Engineer: The target is bacteriohemerythrin from Oxalobacteraceae, or possibly one domain of it: MSVTIHSGFPVLGMPAMDESHHRLADELNAIGLVRDQEFVEWYPPLVAAIERDFREEELLMEVVGVESFQAHVEQHARMLSALHHAAPRVQAGEVALGRQVVAELAEWLRFHIASMD

The starting design is a 92-residue minibinder: SDDDEEERRAFRKRLEFFKGWFEKAYKKYEAIPPEDRSEEARKTAERVEELLERAEKAGGSSGFSESDWEELFEAVSNFMLLVILDGIFNLN

Structure prediction before any mutation:
């Protein structure tokens, strides 16, 4: 028997992807707790951290041969687009917009984590 | 058998999970002015609806594979992101 049997890990339930989602959740939670001035300062490093996490996840998915690889790359690109679209507005002081984007992406992440259960 | 019934119950629970998340995202989508809703978001919603309908008709794993669940997951995920993008465009 050489078949890889999913024992509670759905299509996106691989341990490495689950760890990536939890790291993202931690990052999103941390910035949600800071004051507005700190939010503006932490937003660019947050985006960079998310880009690194996505790149690592994509490499793992490609190596493993996950069938949903292309769809995930597209989703990552859309998330980064949202973050980058908001970035100049956050830098200009529109913190509420940045918090809204972060909150919406946190909701997306909750969907992903919950779908693994 | 008892195993078959448990499988059907798990199937329905999983289906209701995706339906619930899609409906929540769809409510946000409906709040976007029609002229600001992207064609891609509309097509993705239609794809999700198609997949949910196929799952409903199948009623079990024999007619809706793990590959089908993966496609549904990715479609819902993508729709949620498209709704965010369309909505941000309207927050300007």
């Amino acid at each position: 028997m050489s078949v890889t049997i999913h024992s509670g890990f759905p299509v996106l339930g691989m341990p490495a992807m689950d760890e990536s989602h939890h790291r993202l959740a931690d990052e999103l939670n941390a910035i949600g707790l800071v004051r507005d001035q700190e939010f503006v300062e932490w937003y660019p490093p947050l985006v960079a951290a998310i880009e690194r996490d996505f790149r690592e996840e994509e490499l793992l998915m490609e190596v493993v041969g996950v069938e949903s690889f292309q769809a995930h790359v597209e989703q990552h690109a859309r998330m980064l687009s949202a973050l980058h679209h908001a970035a100049p507005r956050v830098q200009a002081g529109e913190v509420a917009l940045g918090r809204q984007v972060v909150a919406e992406l946190a909701e997306w992440l909750r969907f992903h984590i919950a779908s693994m259960d | 058998s008892d195993d078959d019934e448990e499988e059907r119950r798990a199937f329905r629970k999983r289906l209701e999970f995706f339906k619930g998340w899609f409906e929540k995202a769809y409510k946000k989508y409906e709040a976007i002015p029609p002229e600001d809703r992207s064609e891609e978001a509309r097509k993705t919603a239609e794809r999700v609806e198609e997949l949910l309908e196929r799952a409903e008709k199948a009623g079990g794993s024999s007619g809706f594979s793990e590959s089908d669940w993966e496609e549904l997951f990715e479609a819902v995920s993508n729709f949620m992101l498209l709704v965010i993008l369309d909505g941000i465009f309207n927050l300007n």

How does it sit?

Analyst: Its first and third helices lie against a mostly helical surface. Binder Phe17, Phe18, Trp21, Phe73, Val76 and Met80 gather around target Phe111, while binder Lys24 and Lys28 pair with target Glu107 and Glu104. Binder leucines 81, 82 and 85 rest against target Arg78. All structures and binding changes here are computed predictions, not laboratory measurements. Each step mutates the template, meaning the best binder so far.

Engineer: Does Trp21Glu raise, lower or preserve binding to the target?

Analyst: It lowers predicted binding, so the template stays. The tryptophan lies across target Glu107, Arg110 and Phe111, whereas glutamate reaches only Phe111. Binder Glu74 also loses its hydrogen bond to target Gln75. A small, charged side chain probably cannot replace that broad ring.

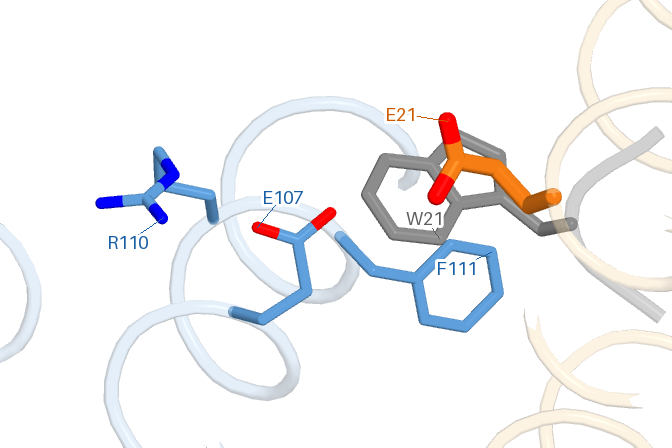
Trp21Glu, with the old side chain gray, the new one orange, and target Glu107, Arg110 and Phe111 blue. Dashes in these pictures mark polar contacts in a single prediction; the text follows the consensus of the predictions, so the two can differ.

Engineer: Is binding preserved with Leu81Phe, Leu82Asp and Leu85Gln together?

Analyst: Preserved and improved, in the prediction, so this becomes the template. Phe81 keeps the leucine's contacts with target Arg78, Met79 and Trp108, and trades Gln75 for Leu105. Asp82 forms a salt bridge with target Arg78 as binder Glu40 loses its own, and Gln85 has no lasting partner. Hydrogen bonds from binder Glu74 to target Gln75, and from the binder's Ser77 backbone to target Trp108, also go. Fuller packing and the new charge pair may outweigh those losses, but this step cannot divide the credit.

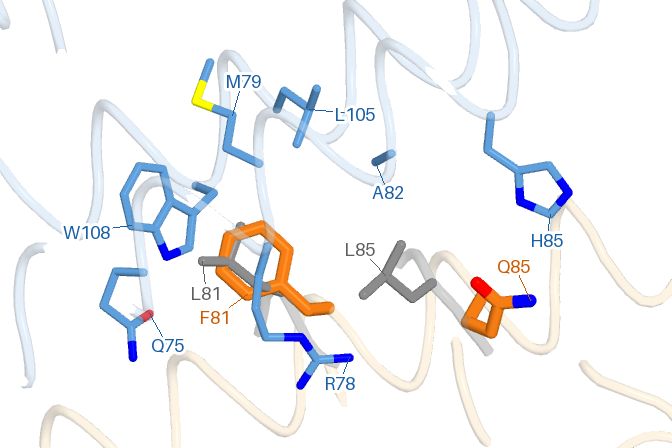
Leu81Phe and Leu85Gln, with target Arg78, Met79, Ala82, Leu105 and Trp108.

Engineer: Is it true that Phe17Gln, Phe81Tyr and Ile88Ala would leave binding unaffected?

Analyst: No, predicted binding drops sharply. Gln17 lets go of target Phe111, Ala114 and Ser115, Tyr81 retains only target Arg78, and Ala88 merely grazes target Leu97, Gln100 and Val101, where isoleucine fits closely. Binder Asp82 loses its salt bridge too. Packing thins in several places, so no single mutation takes the blame.

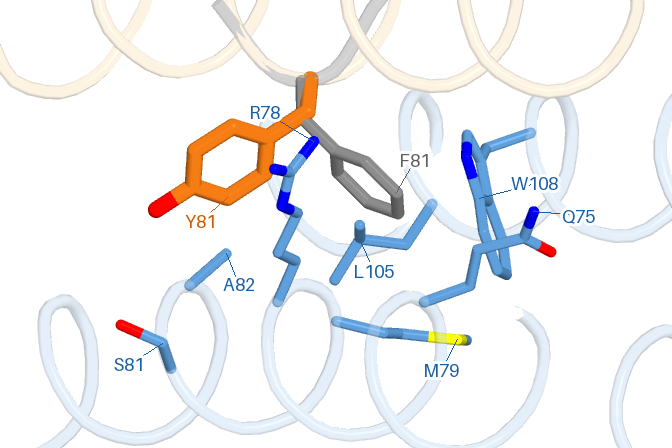
Phe81Tyr, with target Arg78, Met79, Leu105 and Trp108.

Engineer: After Phe17Val, Asp82Gln and Phe89Asn, how well does it bind?

Analyst: Much less well than before, by prediction. Val17 only brushes target Ala114, and neutral Gln82 gives up the salt bridge to target Arg78. Asn89 leaves the patch that phenylalanine covers, target Ala82, His85, Ala86 and Val101. Any of these losses could matter.

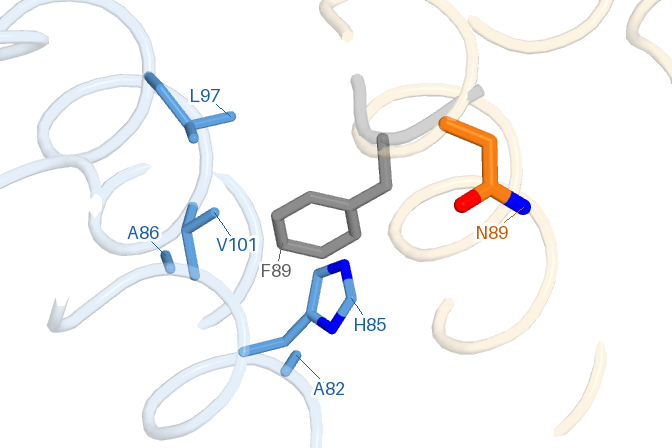
Phe89Asn, with target Ala82, His85, Ala86 and Val101.

Engineer: Should I worry about binding with Phe17Leu, Lys28Leu and Ser77Asn?

Analyst: Yes, it is predicted to worsen greatly. In the template, these positions supply a ring against target Phe111, salt bridges to target Glu104 and Glu107, and hydrogen bonds to target Gln75 and Trp108. The variant cannot be placed reliably on the target, so there are no new contacts to interpret.

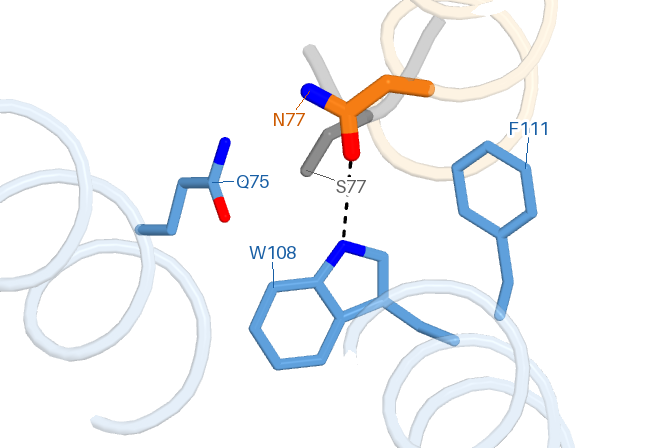
Ser77Asn, with target Gln75, Trp108 and Phe111.

Engineer: Does Lys28Leu alone raise, lower or preserve binding?

Analyst: It lowers predicted binding steeply. Lysine lies along target Glu104 and forms salt bridges with both it and Glu107, while leucine hardly reaches Glu104. This acidic patch appears to need a positive partner, and a hydrocarbon side chain offers no charge.

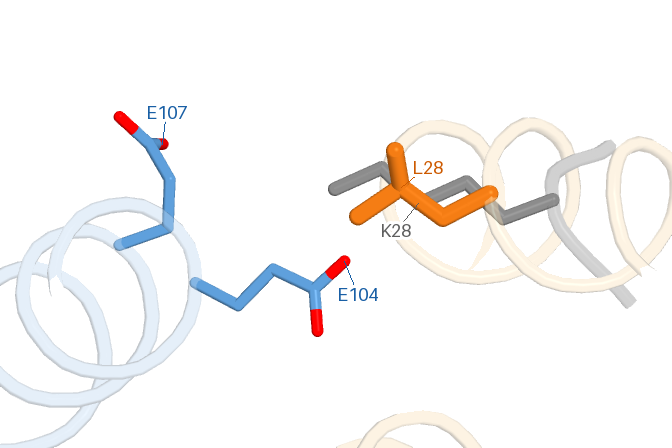
Lys28Leu, with target Glu104 and Glu107.

Engineer: Is binding preserved in the Phe17Tyr variant?

Analyst: No, predicted binding is reduced. Tyrosine stays against target Phe111 and Ala114 and adds a hydrogen bond to the Phe111 backbone, but loses target Ser115. The new bond may not repay the cost of taking a hydroxyl out of water.

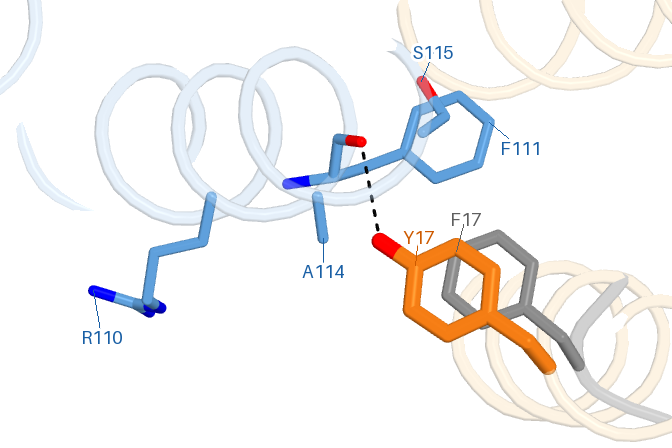
Phe17Tyr, with target Phe111, Ala114 and Ser115.

Engineer: Would Met80Phe leave binding unaffected?

Analyst: No, computed binding falls a long way. Methionine touches both target Trp108 and Phe111, while phenylalanine keeps only Trp108. A flexible chain probably fits between those aromatic residues in a way a rigid ring cannot.

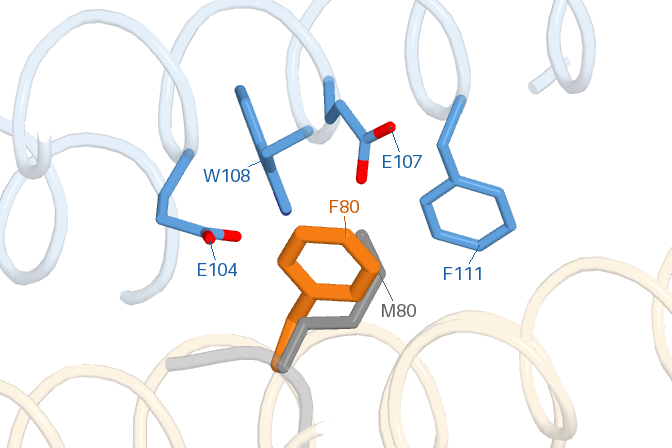
Met80Phe, with target Trp108 and Phe111.

Engineer: After Phe89Ser, how well does the design bind?

Analyst: Less well than before, the prediction suggests. Serine makes no stable contact where the ring covers target Ala82, His85, Ala86 and Val101. Binder Phe81, Ile84 and Ile88 pick up other contacts, apparently too little to replace that nonpolar cover.

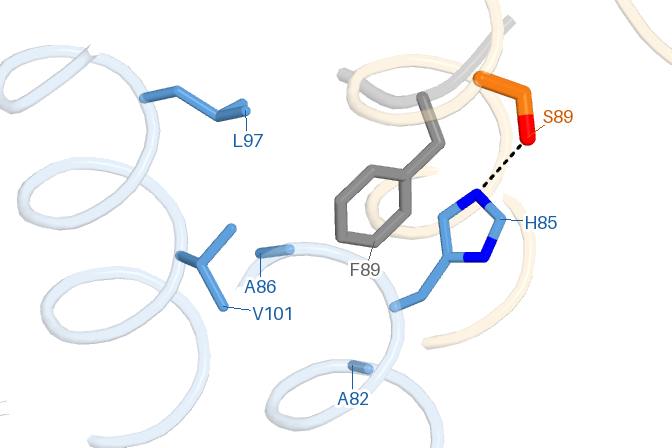
Phe89Ser, with target Ala82, His85, Ala86 and Val101.

Engineer: Are Phe17Tyr, Gln85Glu and Ile88Thr together any cause for concern?

Analyst: Yes, binding is predicted to worsen. Tyr17 again bonds to the backbone of target Phe111, and Glu85 gains a salt bridge with target Arg78. Thr88 hydrogen-bonds to target Gln100 but loses Val101. Added polar contacts do not guarantee a gain, though with Phe17Tyr unfavorable alone, the other mutations' effects remain unclear.

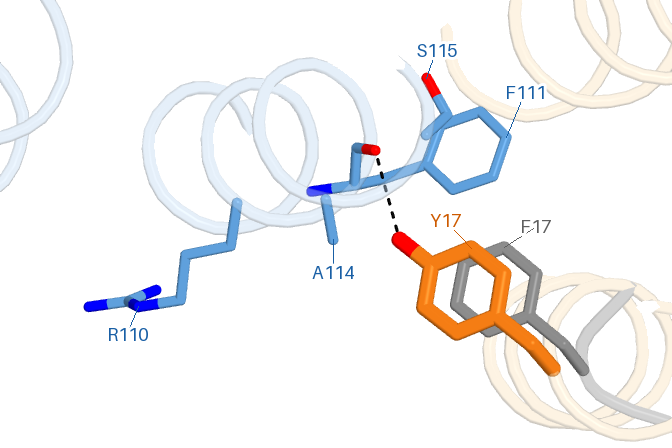
Phe17Tyr, with target Arg110, Phe111, Ala114 and Ser115.

Engineer: Does Phe73Tyr raise, lower or preserve binding?

Analyst: It raises predicted binding and joins the template. The ring stays against target Phe111 and Ser115, now meets Gln75, and turns its contact with target His112 into a hydrogen bond. The hydroxyl seems to find a partner without sacrificing packing. The gain comes even though binder Glu74 now sits near the target's own Glu74.

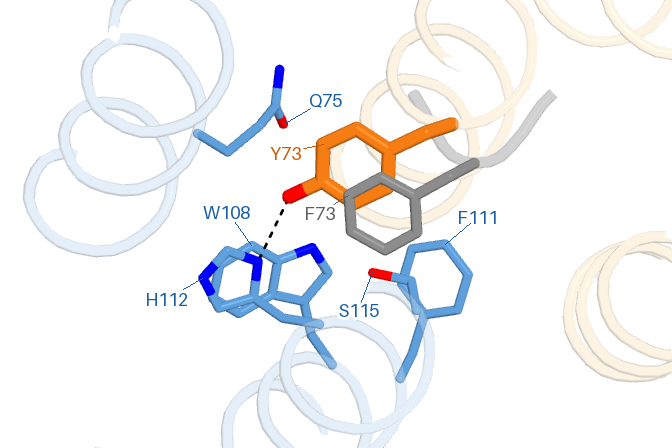
Phe73Tyr, with target Gln75, Phe111, His112 and Ser115.

Engineer: Is binding preserved in the Phe89Tyr variant?

Analyst: No, it is expected to weaken. Tyrosine retains target His85 but loses Ala82, Ala86 and Val101. Those nonpolar side chains offer a hydroxyl no partner, which may explain why the same substitution fares differently at binder positions 73 and 89.

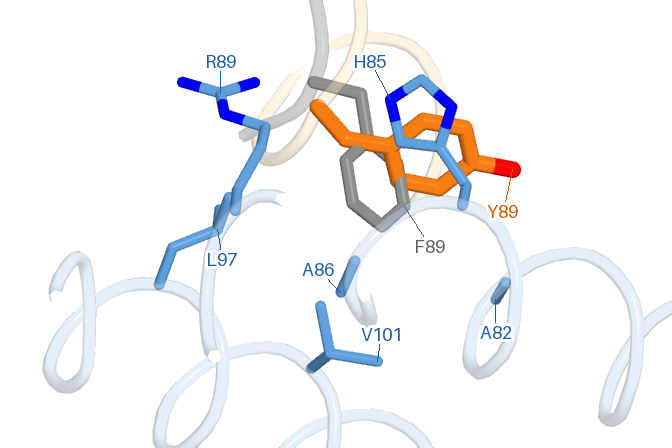
Phe89Tyr, with target Ala82, His85, Ala86 and Val101.

Engineer: Is it true that Glu74Leu in the binder would leave binding unaffected?

Analyst: Yes, predicted binding is essentially unaffected, and the template keeps glutamate. Leucine holds on to target Ala71, adds Gln75 and removes the like-charge pairing with target Glu74. However, binder Lys24 loses its salt bridge to target Glu107, so the effects may cancel.

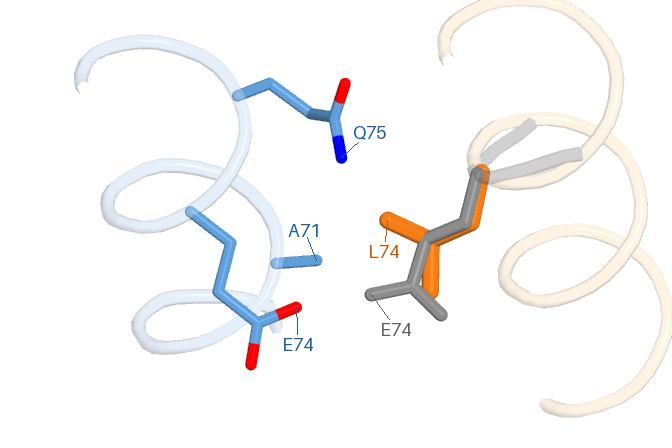
Binder Glu74Leu, with target Ala71, Glu74 and Gln75.

Engineer: After Lys24Asn, Glu70Asn and Phe81His, how well does it bind?

Analyst: Far less well, as modelled. Asn24 touches target Phe111 but replaces the salt bridge to target Glu107 with a hydrogen bond, and binder position 70 remains marginal. His81 hydrogen-bonds to target Gln75 and Trp108 but loses Leu105. Binder Phe18, Tyr73 and Val76 all come away from target Phe111, suggesting a wider shift.

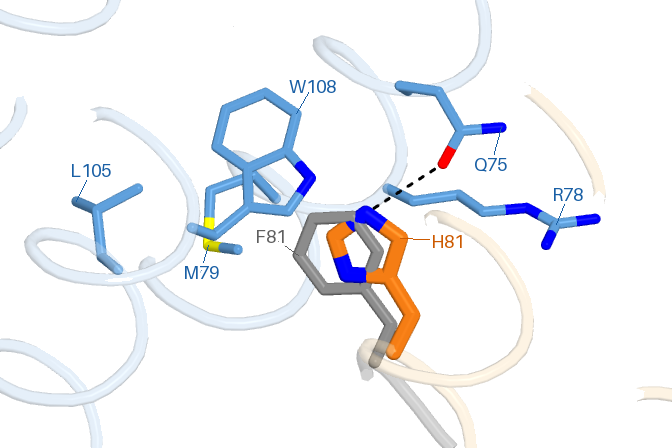
Phe81His, with target Gln75, Arg78, Met79, Leu105 and Trp108.

Engineer: Should I worry about Phe81His by itself?

Analyst: Yes, binding is predicted to worsen severely even without the other mutations. Histidine keeps target Arg78 and Met79 but loses Leu105 and Trp108, and the same binder residues leave target Phe111. A smaller, polar ring here seems to unsettle the neighboring cluster too.

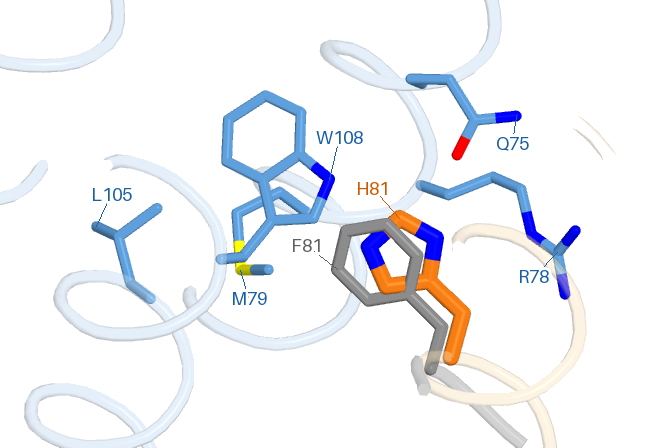
Phe81His, with target Arg78, Met79, Leu105 and Trp108.

Engineer: Does Phe81Leu raise, lower or preserve binding?

Analyst: It lowers predicted binding, though less than histidine does. Restoring the starting leucine keeps target Arg78, Met79 and Trp108 but swaps Leu105 for Gln75, and binder Phe89 slips off target Ala86 and Val101. This isolates a benefit of phenylalanine, plausibly its longer nonpolar reach.

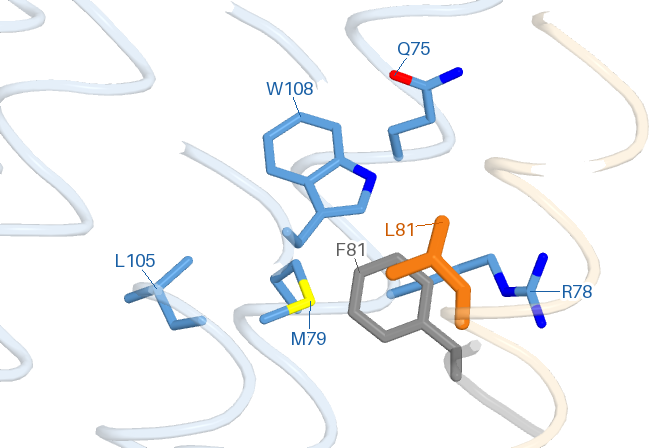
Phe81Leu, with target Gln75, Arg78, Met79, Leu105 and Trp108.

Engineer: Is binding preserved in the Phe81Asn variant?

Analyst: No, predicted binding is greatly reduced. Of the ring's partners, asparagine keeps only target Arg78, and binder Phe18 and Tyr73 lose target Phe111. It is probably too short and too polar for this pocket.

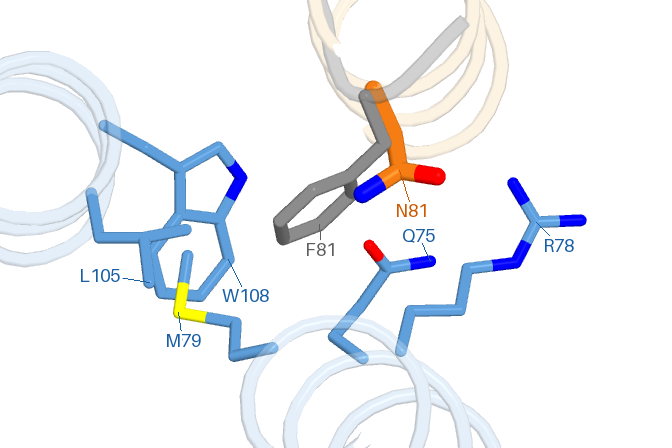
Phe81Asn, with target Arg78, Met79, Leu105 and Trp108.

Engineer: Would Asn78Ala, Phe81Tyr and Phe89Leu leave binding unaffected?

Analyst: No, a large drop is predicted. Ala78 cannot make asparagine's hydrogen bonds to target Gln75 and Arg78. Tyr81 bonds to target Ser81 but abandons Met79, Leu105 and Trp108. Leu89 loses target His85 and Val101 while gaining a backbone hydrogen bond with target Arg89. The cluster around target Phe111 also loosens, and the causes cannot be separated.

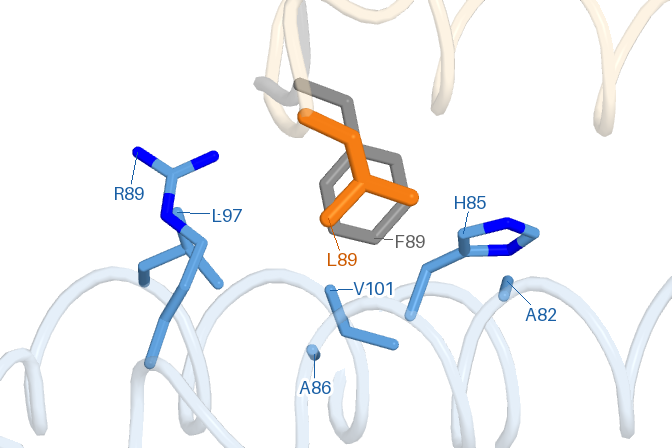
Phe89Leu, with target Ala82, His85, Ala86, Arg89 and Val101.

Engineer: Is Asn78Leu any cause for concern?

Analyst: Yes, binding is predicted to worsen. Leucine rests against target Arg78 but forfeits the hydrogen bonds to it and to target Gln75. Binder Tyr73 and Phe81 make new contacts with that glutamine, yet this polar spot seems better served by an amide.

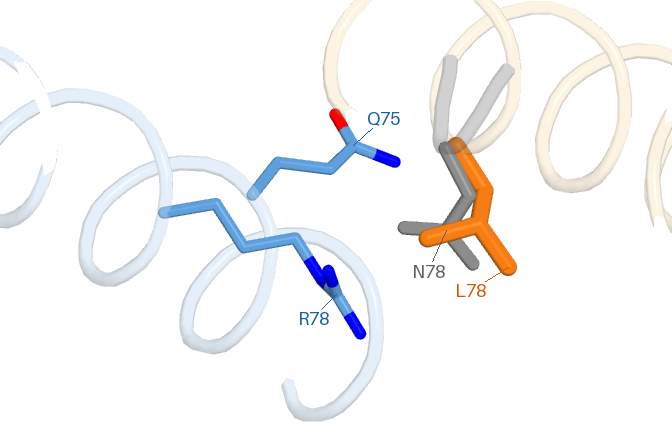
Binder Asn78Leu, with target Gln75 and Arg78.

Engineer: Which design comes out best overall?

Analyst: The template carrying Phe73Tyr, Leu81Phe, Leu82Asp and Leu85Gln, which is predicted to bind far better than the start: SDDDEEERRAFRKRLEFFKGWFEKAYKKYEAIPPEDRSEEARKTAERVEELLERAEKAGGSSGFSESDWEELYEAVSNFMFDVIQDGIFNLN

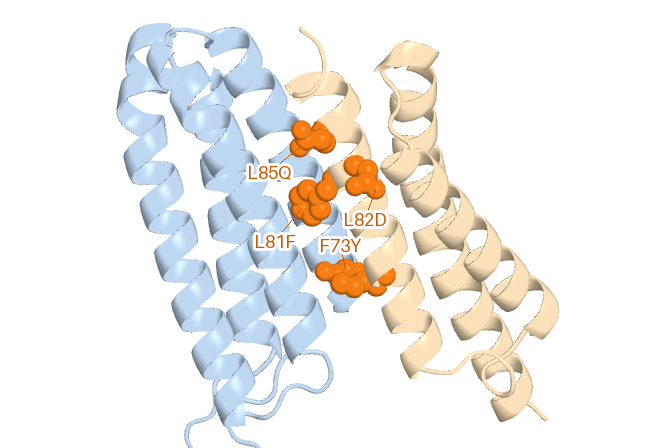
The final complex, with the target pale blue, the binder pale orange, and the side chains that differ from the start as orange spheres.

Engineer: What does this target want from a binder?

Analyst: The predictions favor closely fitted nonpolar side chains, flanked by specific polar partners. Binder position 81 does best with phenylalanine, reaching target Met79, Leu105 and Trp108. Around target Phe111, they favor binder Phe17, Trp21 and a flexible Met80, with Tyr73 bonding to target His112. Binder Phe89 covers the patch around target Ala86 and Val101.

Among polar contacts, they favor a positive charge at binder position 28, facing target Glu104 and Glu107, and a hydrogen-bonding amide at binder position 78. Binder Asp82 complements target Arg78, though its contribution is never isolated, and binder position 74 tolerates either glutamate or leucine.

On the binder, the predictions argue against smaller polar residues at 21, 81 and 89, a rigid ring at 80, and leucine at 28 or 78. They also disfavor tyrosine at 17 and 89, so an added hydroxyl has to be judged site by site, even when it makes a hydrogen bond.